Biochemist: The target is a cyclophilin TM1367-like domain-containing protein from the TACK group, with this sequence: MIVSMYKHLSPLTVLHLSRKMPYETHAIRQRDTIVMPLNIIVGKEKSRSVYKRGDVVYSPQEGAIVVFLKNTTPSRAYNIIGEVEEGLDLLDSIKHAESIKIERIEEN

The starting binder is a nanobody, numbered sequentially along its chain: QVQLVESGGGLVQAGGSLRLSCAASGSISDFAFTGWYRQAPGKQRELVAAIFIGGTTIYADSVKGRFTLSRDNAKNTVYLQMNSLKPEDTAVYYCNVSNNRIYWGQGTQVTVSS

A model of the two together, with the target as the first chain:
């Protein structure tokens, strides 16, 4: 799975996430989201009133990355960090939980 | 390096209760994920219960209302209170935490007889 990050929307969130990579965590299915616990200390940054399938956000309240699998009106504030470029269907195939490794990759 | 030691497993009659404990060698208040997985013979390992650093709790549908996850940060210990146990709860239960890396306990056997 490949995620493209939007550094200009939530710059501190993206910076702190990038500094923590690589890291191991869980990808946990929660209804129409995949939740990946990861703690960084950041405040609120850019959010939206609606998220689309493939949007990637960070929840400071929960301490987790969240990937939306369906268009969703949010129940809490999220910091927008990017979108899934490749592998969204593979992520959507997770029924319960999987162990994952998150790594930074460079564009060339 | 984080070490995890589970205890509290055993044999119990259906309808009974057990409390699992997992003692950690580090501060559990810093873990993004603290929880329990289980694996029954011939099945894939499944998430049972977890708590995120922000306090959000997650339970598998099959245990919701019967199992309760809790932490004692002062003792660096996480607990799984298992009530109304059923034969299908029979499995090895693994404590699990993550903080950039995933750490697994050795597992403790829970056997529920009818």
């Amino acid at each position: 799975m490949i995620v493209s990050m939007y550094k200009h929307l939530s710059p501190l969130t993206v910076l702190h996430l990038s500094r923590k990579m690589p890291y191991e965590t869980h990808a946990i299915r929660q209804r129409d989201t995949i939740v990946m616990p990861l703690n960084i200390i950041v405040g609120k940054e850019k959010s939206r009133s609606v998220y689309k399938r493939g949007d990637v956000v960070y929840s400071p309240q929960e301490g987790a990355i969240v990937v939306f699998l369906k268009n969703t009106t949010p129940s809490r504030a999220y910091n927008i960090i990017g979108e899934v470029e490749e592998g969204l269907d593979l992520l959507d195939s997770i029924k319960h939980a999987e162990s994952i490794k998150i790594e930074r990759i460079e564009e060339n | 390096q984080v070490q995890l030691v589970e205890s509290g497993g055993g044999l119990v009659q259906a309808g009974g209760s057990l409390r699992l404990s997992c003692a950690a060698s580090g501060s559990i208040s810093d873990f993004a994920f603290t929880g329990w997985y289980r694996q029954a013979p011939g099945k894939q390992r499944e998430l049972v219960a977890a708590i995120f650093i922000g306090g959000t709790t997650i339970y598998a549908d099959s245990v919701k209302g019967r199992f309760t996850l809790s932490r004692d940060n002062a003792k660096n210990t996480v607990y799984l209170q298992m009530n109304s146990l059923k034969p299908e709860d029979t499995a090895v239960y693994y404590c699990n935490v993550s903080n950039n890396r995933i750490y697994w306990g050795q597992g403790t056997q829970v056997t529920v007889s009818s």

Structural biologist: The structures and binding outcomes here are all predictions, with no measurements behind them.

Biochemist: Binder residue G54, in CDR2, grazes the target's Q61 and E62. Would G54E strengthen the grip?

Structural biologist: No, the predicted grip is far weaker. The glutamate rests against Q61, but it brings a negative charge near the target's E62, so repulsion is a plausible cause.

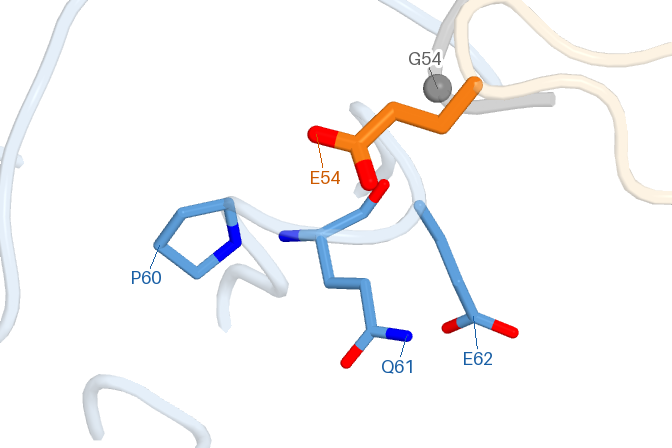
G54E beside target P60, Q61 and E62, with the old side chain gray, the new one orange and target residues blue. Dashes in these pictures mark polar contacts in a single prediction; only those that persist from model to model count as bonds in the text.

Biochemist: I58, also in CDR2, lies against the target's I28 and Q30. What is the expected outcome of I58S?

Structural biologist: Binding is likely impaired. Serine hardly reaches either residue, and a small polar side chain probably leaves the hydrophobic I28 poorly covered.

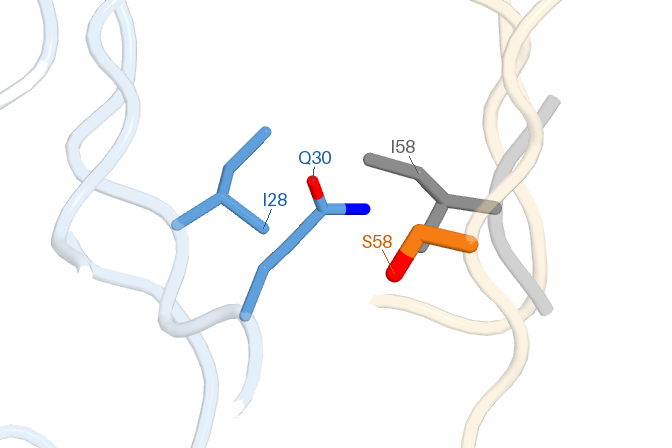
I58S with target I28 and Q30.

Biochemist: In the same loop, F52 covers the target's I28, V35, P37 and A64, while T56 brushes its E62 and R76. How does F52I/T56G bind?

Structural biologist: More weakly than the current lead, in the prediction. Isoleucine keeps only P37, glycine makes no lasting contact, and the binder's L47 loses target I28. I suspect this nonpolar patch needs the broad aromatic ring, though the two mutations aren't separated.

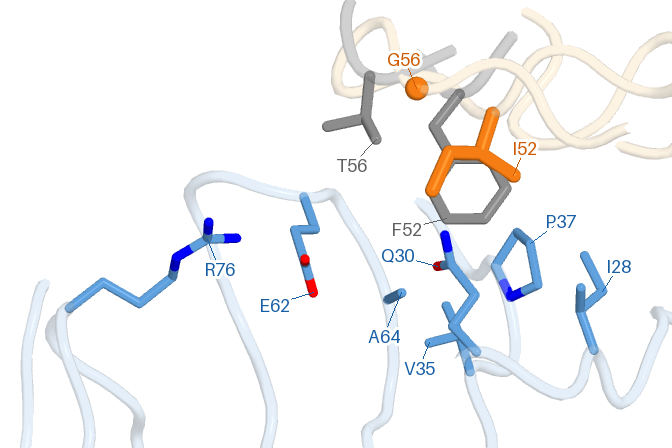
F52I/T56G with target I28, Q30, V35, P37, E62, A64 and R76.

Biochemist: I53 in CDR2 touches the target's N39. How would binding shift with I53L?

Structural biologist: It would likely weaken. Leucine contacts target E62 and G63 instead. The binder's D30 and A32 pick up N39 and its T56 hydrogen-bonds to E62, but L47 loses target I28 and I58 loses Q30. Moving the side-chain branch may shift how the binder sits, at a cost outweighing those gains.

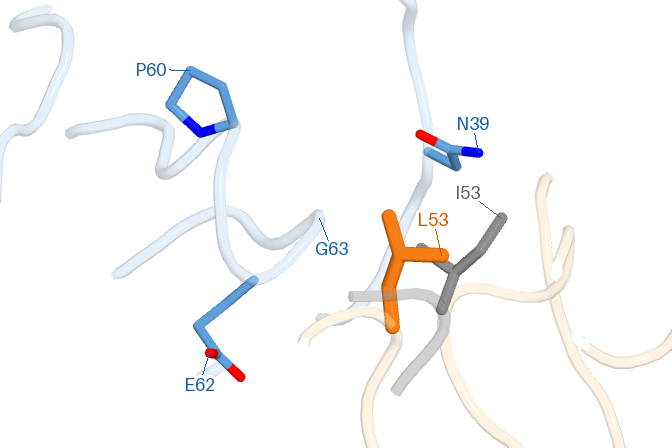
I53L with target N39, P60, E62 and G63.

Biochemist: F33 in CDR1 lies over the target's H26, I28 and P37, sharing the last two with F52. Does F33Y/F52D disrupt association?

Structural biologist: Yes, severely, according to the prediction. No reliable bound arrangement emerges, so I can't describe new contacts. A charge on that nonpolar patch would be costly, but the tyrosine could contribute too.

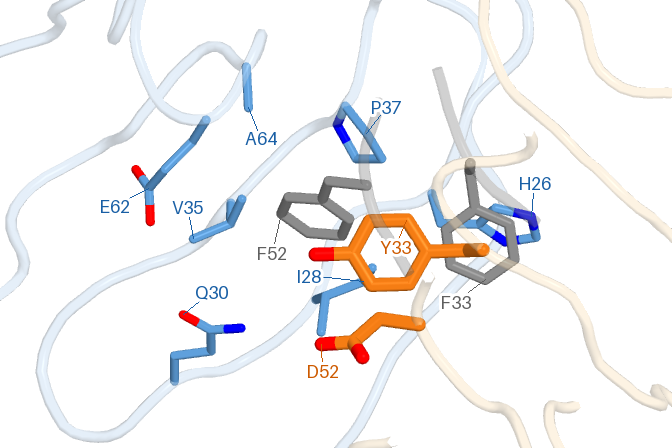
F33Y/F52D with target H26, I28, Q30, V35, P37, E62 and A64.

Biochemist: A32 in CDR1 nestles against the target's P37 and L38. Is A32G a help, a hindrance or neither?

Structural biologist: A large predicted hindrance. Glycine has no stable contact, and the binder's F52 and L47 lose target I28 and A97, respectively. New contacts with target E62 and H26 don't compensate. The methyl probably fills a small space and helps seat the loop.

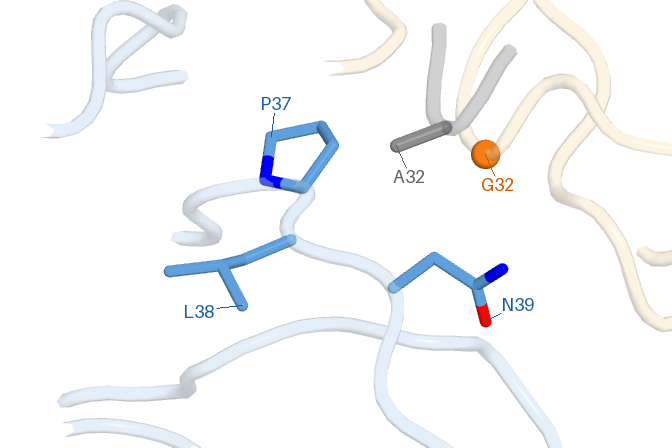
A32G with target P37, L38 and N39.

Biochemist: I102 in CDR3 makes a backbone hydrogen bond to the target's E24 and touches its E24, T25, H26 and S99. Would I102L strengthen the grip?

Structural biologist: Yes, it is predicted to, and this becomes the current lead. Leucine keeps all of that except S99, and the binder's L47 loses target I28. However, binder S98 now hydrogen-bonds to the backbone of E24 and touches T25. Leucine's shape may let CDR3 settle better along this target strand.

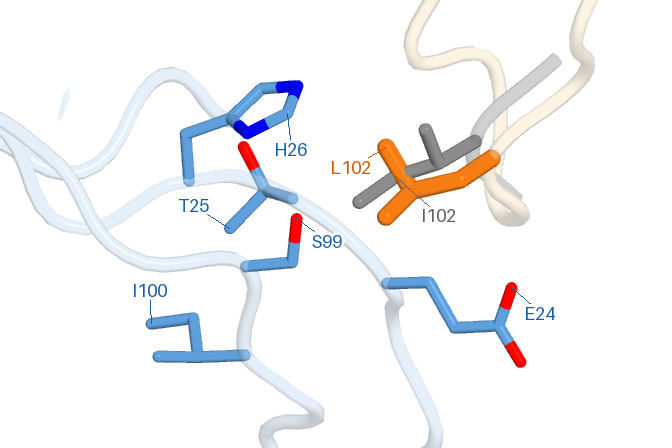
I102L with target E24, T25, H26, S99 and I100.

Biochemist: In this lead, the binder's I58 touches just target I28. What do you expect from I58F?

Structural biologist: Likely comparable binding, so the lead keeps isoleucine. Phenylalanine also covers I28, and the binder's L47 regains that contact. Taken with the serine result, this suggests the position needs hydrophobic bulk but gains little from a ring.

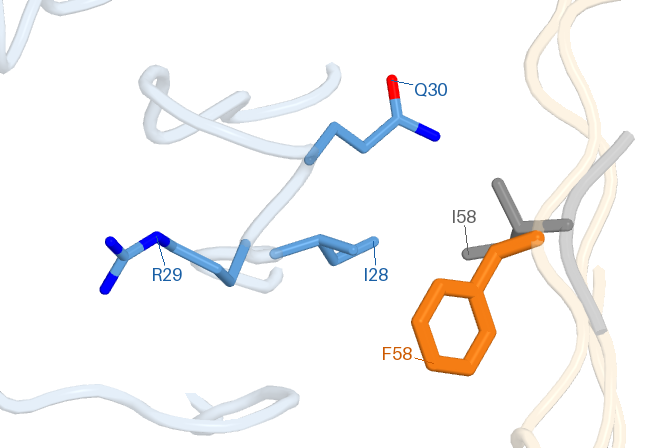
I58F with target I28, R29 and Q30.

Biochemist: The next step is A32G/T57I. A32 still meets the target's P37 and L38, while T57 in CDR2 has no consistent contact. How does it bind?

Structural biologist: It is modelled as binding more weakly than the lead. Neither new residue holds onto the target. Some contacts appear elsewhere, but binder F52 again loses target I28, and G54 loses a backbone hydrogen bond with target E62. The missing methyl is the likelier cause, given what A32G does alone.

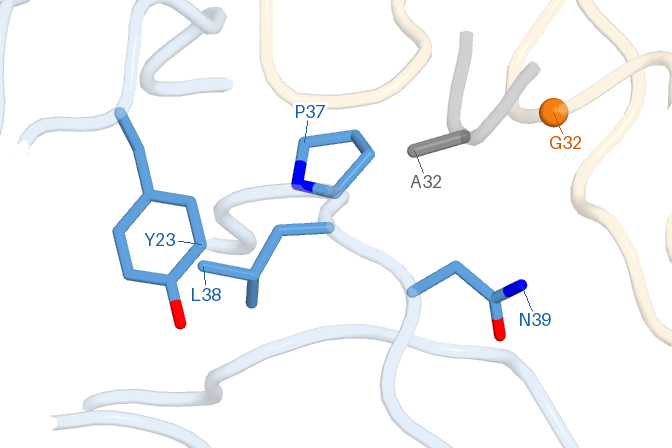
A32G with target Y23, P37, L38 and N39.

Biochemist: D30 in CDR1 skims the target's N39. N100 in CDR3 leans on target Y23 and pairs backbone to backbone with E24. How would binding shift with D30S/N100S?

Structural biologist: It would probably strengthen, and both mutations join I102L in the current lead. The serines make the same contacts as before, and binder L47 returns to target I28. That hardly explains the gain, and I can't assign it to either mutation. The backbone pairing, at least, doesn't require asparagine.

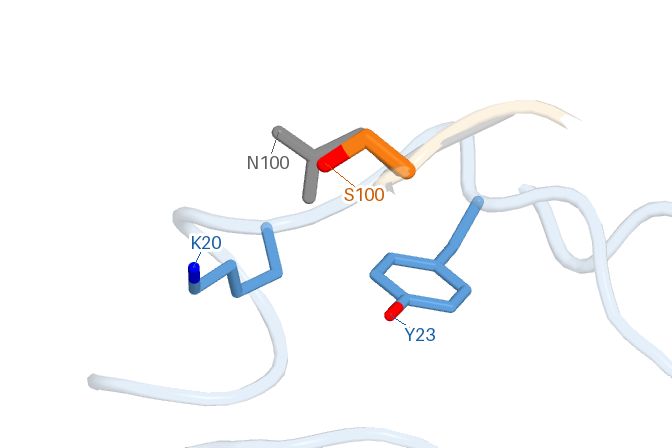
N100S with target K20 and Y23.

Biochemist: F33 still covers the target's H26, I28 and P37, and R101 in CDR3 lies against its E24. Does F33L/R101G disrupt association?

Structural biologist: Yes, the computed loss is large. Leucine reaches the same residues, but glycine only grazes target Y23 and E24. Amid other rearrangements, binder S98 and G54 lose their hydrogen bonds to the backbones of E24 and E62. Losing the ring, removing a positive charge beside E24 or loosening CDR3 could each be responsible.

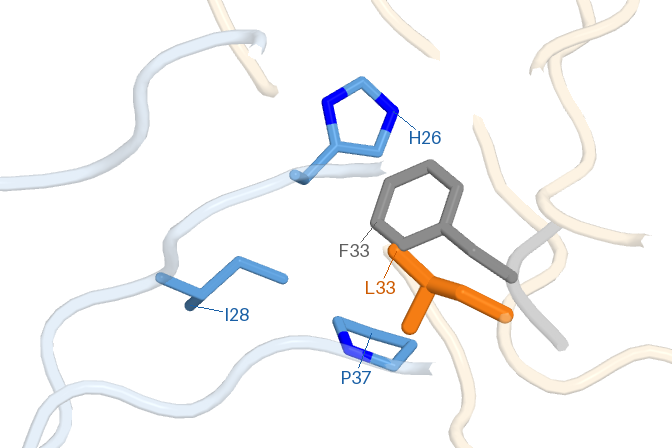
F33L with target H26, I28 and P37.

Biochemist: What is your verdict on F33Y alone, at that same H26, I28 and P37 patch: help, hindrance or neither?

Structural biologist: A hindrance, by prediction. Tyrosine touches the same target residues, so the contacts don't account for it. Perhaps the added hydroxyl is crowded, or gives up water without finding a partner.

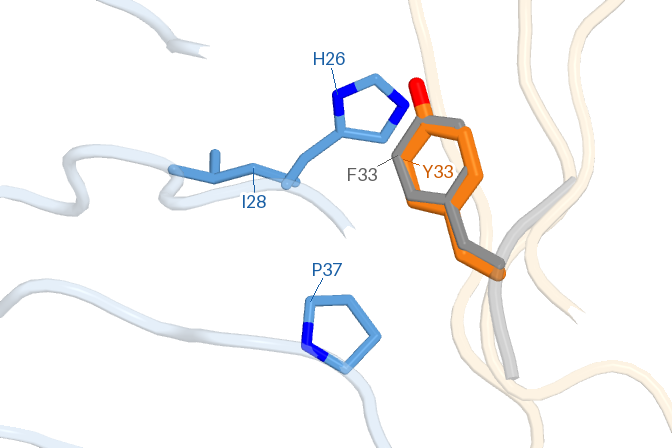
F33Y with target H26, I28 and P37.

Biochemist: S98 in CDR3 hydrogen-bonds to the backbone of the target's E24 and touches T25. Would S98D strengthen the grip?

Structural biologist: No, the modelled grip weakens. Aspartate touches and hydrogen-bonds to target Y23 and T25, but gives up the E24 bond. Serine's hydroxyl can donate a hydrogen bond, which a charged carboxylate cannot, and the new charge may sit poorly near E24.

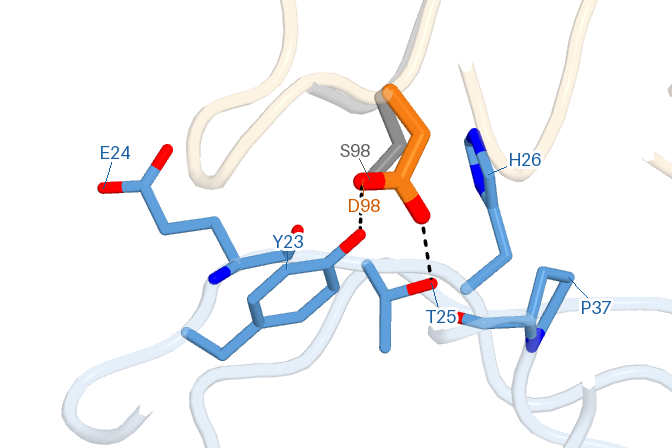
S98D with target Y23, E24, T25, H26 and P37.

Biochemist: In the current lead, the binder's G54 makes a backbone-to-backbone hydrogen bond with target E62. What is the expected outcome of G54L?

Structural biologist: Binding is likely improved, and the mutation is carried forward. Leucine trades that bond for side-chain contact with target Q61 and E62. Hydrogen bonds also appear from binder N99 and the S30 backbone to target N39, and from the S100 backbone to Y23. Leucine probably rests on the nonpolar stems of Q61 and E62. That suggests glutamate's problem here is charge rather than size, although G54E is on an earlier lead.

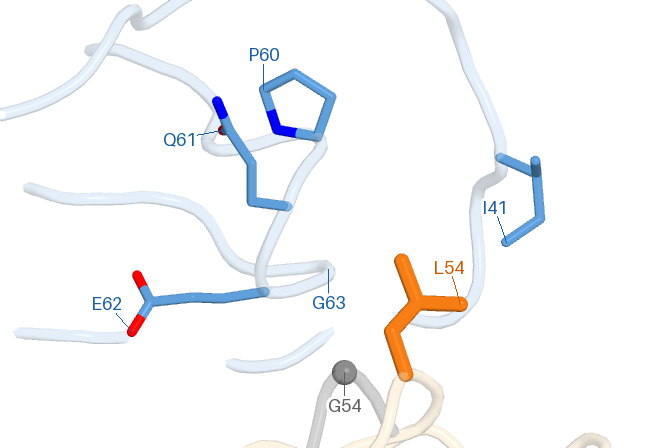
G54L with target I41, P60, Q61, E62 and G63.

Biochemist: With F33 on the target's H26, I28 and P37, and S98 on its E24 and T25, how does F33E/S98A bind?

Structural biologist: Far more weakly than the lead, the prediction says. Glutamate loses I28, and alanine only brushes Y23, E24 and T25. Binder S30 and A32 also let go of target N39, and L54 of E62. A charge on the nonpolar patch and the missing hydroxyl may both cost something, but this step can't apportion the loss.

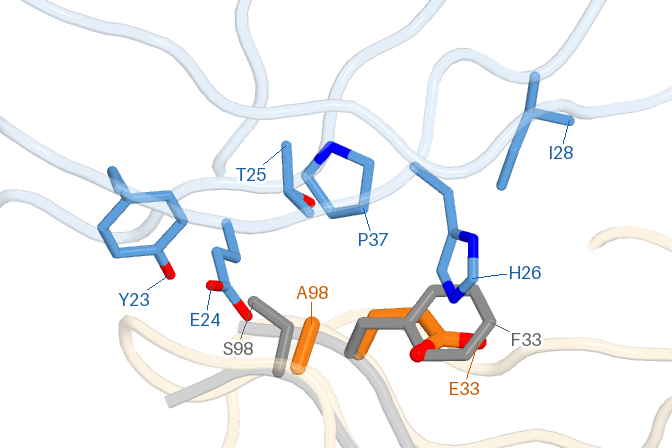
F33E/S98A with target Y23, E24, T25, H26, I28 and P37.

Biochemist: The binder's A32 now touches target Y23, P37, L38 and N39. How would binding shift with A32F?

Structural biologist: It would likely weaken a great deal. The ring keeps those contacts and adds T25, but binder S98 loses T25, and S30 and N99 lose their hydrogen bonds to target N39. The space seems too small for phenylalanine, which probably pushes its neighbors away.

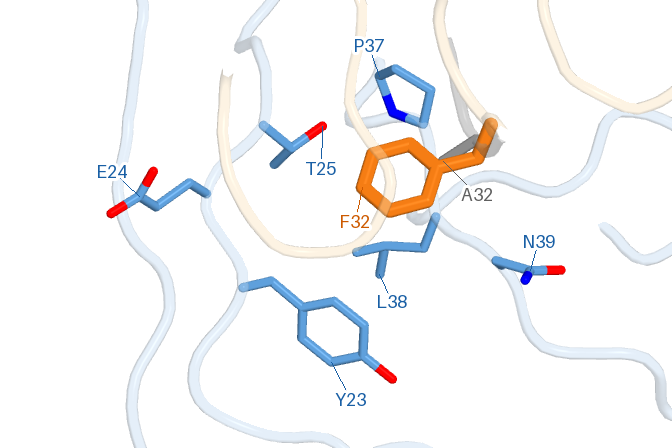
A32F with target Y23, E24, T25, P37, L38 and N39.

Biochemist: And starting from that same alanine, among target Y23, P37, L38 and N39, does A32G disrupt association?

Structural biologist: Yes, it is predicted to be badly disrupted. Glycine retains only a faint touch on N39. Binder F33, F52 and I53 find new contacts, but F52 loses target I28, L47 loses A97, and S30 loses its bond to N39. With both smaller and larger residues faring poorly, alanine appears to match the space.

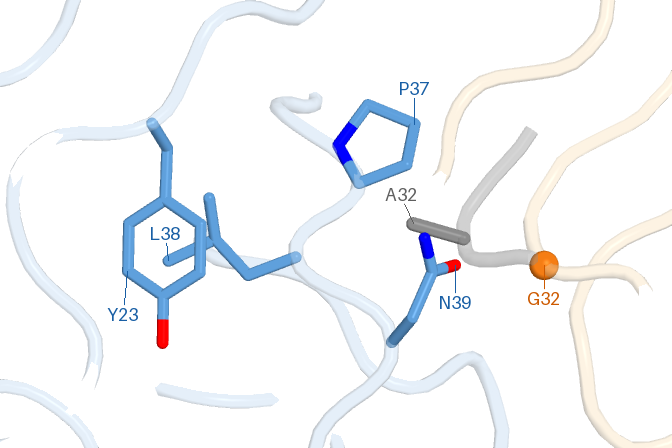
A32G with target Y23, P37, L38 and N39.

Biochemist: Which design comes out best overall?

Structural biologist: The one carrying D30S/G54L/N100S/I102L. It is predicted to bind far better than the start, with a confidently modelled interface. Its sequence is: QVQLVESGGGLVQAGGSLRLSCAASGSISSFAFTGWYRQAPGKQRELVAAIFILGTTIYADSVKGRFTLSRDNAKNTVYLQMNSLKPEDTAVYYCNVSNSRLYWGQGTQVTVSS

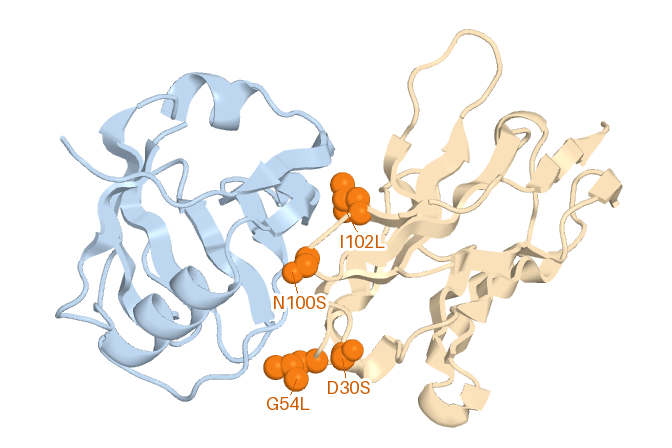
The whole final complex, with the target pale blue, the binder pale orange and side chains that differ from the start as orange spheres.

Biochemist: So what does this target want from a binder?

Structural biologist: The predictions favor hydrophobic cover for the target's I28, V35, P37 and A64, supplied by binder F33 and F52, with L47 and a bulky nonpolar residue at 58 alongside. They favor alanine at binder position 32, isoleucine at 53 by target N39, and leucine at 54 against Q61 and E62.

Along the target's Y23 to H26 stretch, they favor CDR3 backbone hydrogen bonds from positions 100 and 102, with leucine at 102 and a small hydroxyl at 98. The best design also keeps binder Y37 and N96 hydrogen-bonded to target H26, and R101 beside E24, though none is tested alone. Its serines at 30 and 100 are supported only as a pair.

The predictions argue against acidic residues at binder positions 54 and 98, and probably at 33 and 52. They also disfavor tyrosine at 33, serine at 58, and glycine or a large ring at 32. Extra contacts at one position are no guarantee of better predicted binding, especially when neighboring residues lose theirs.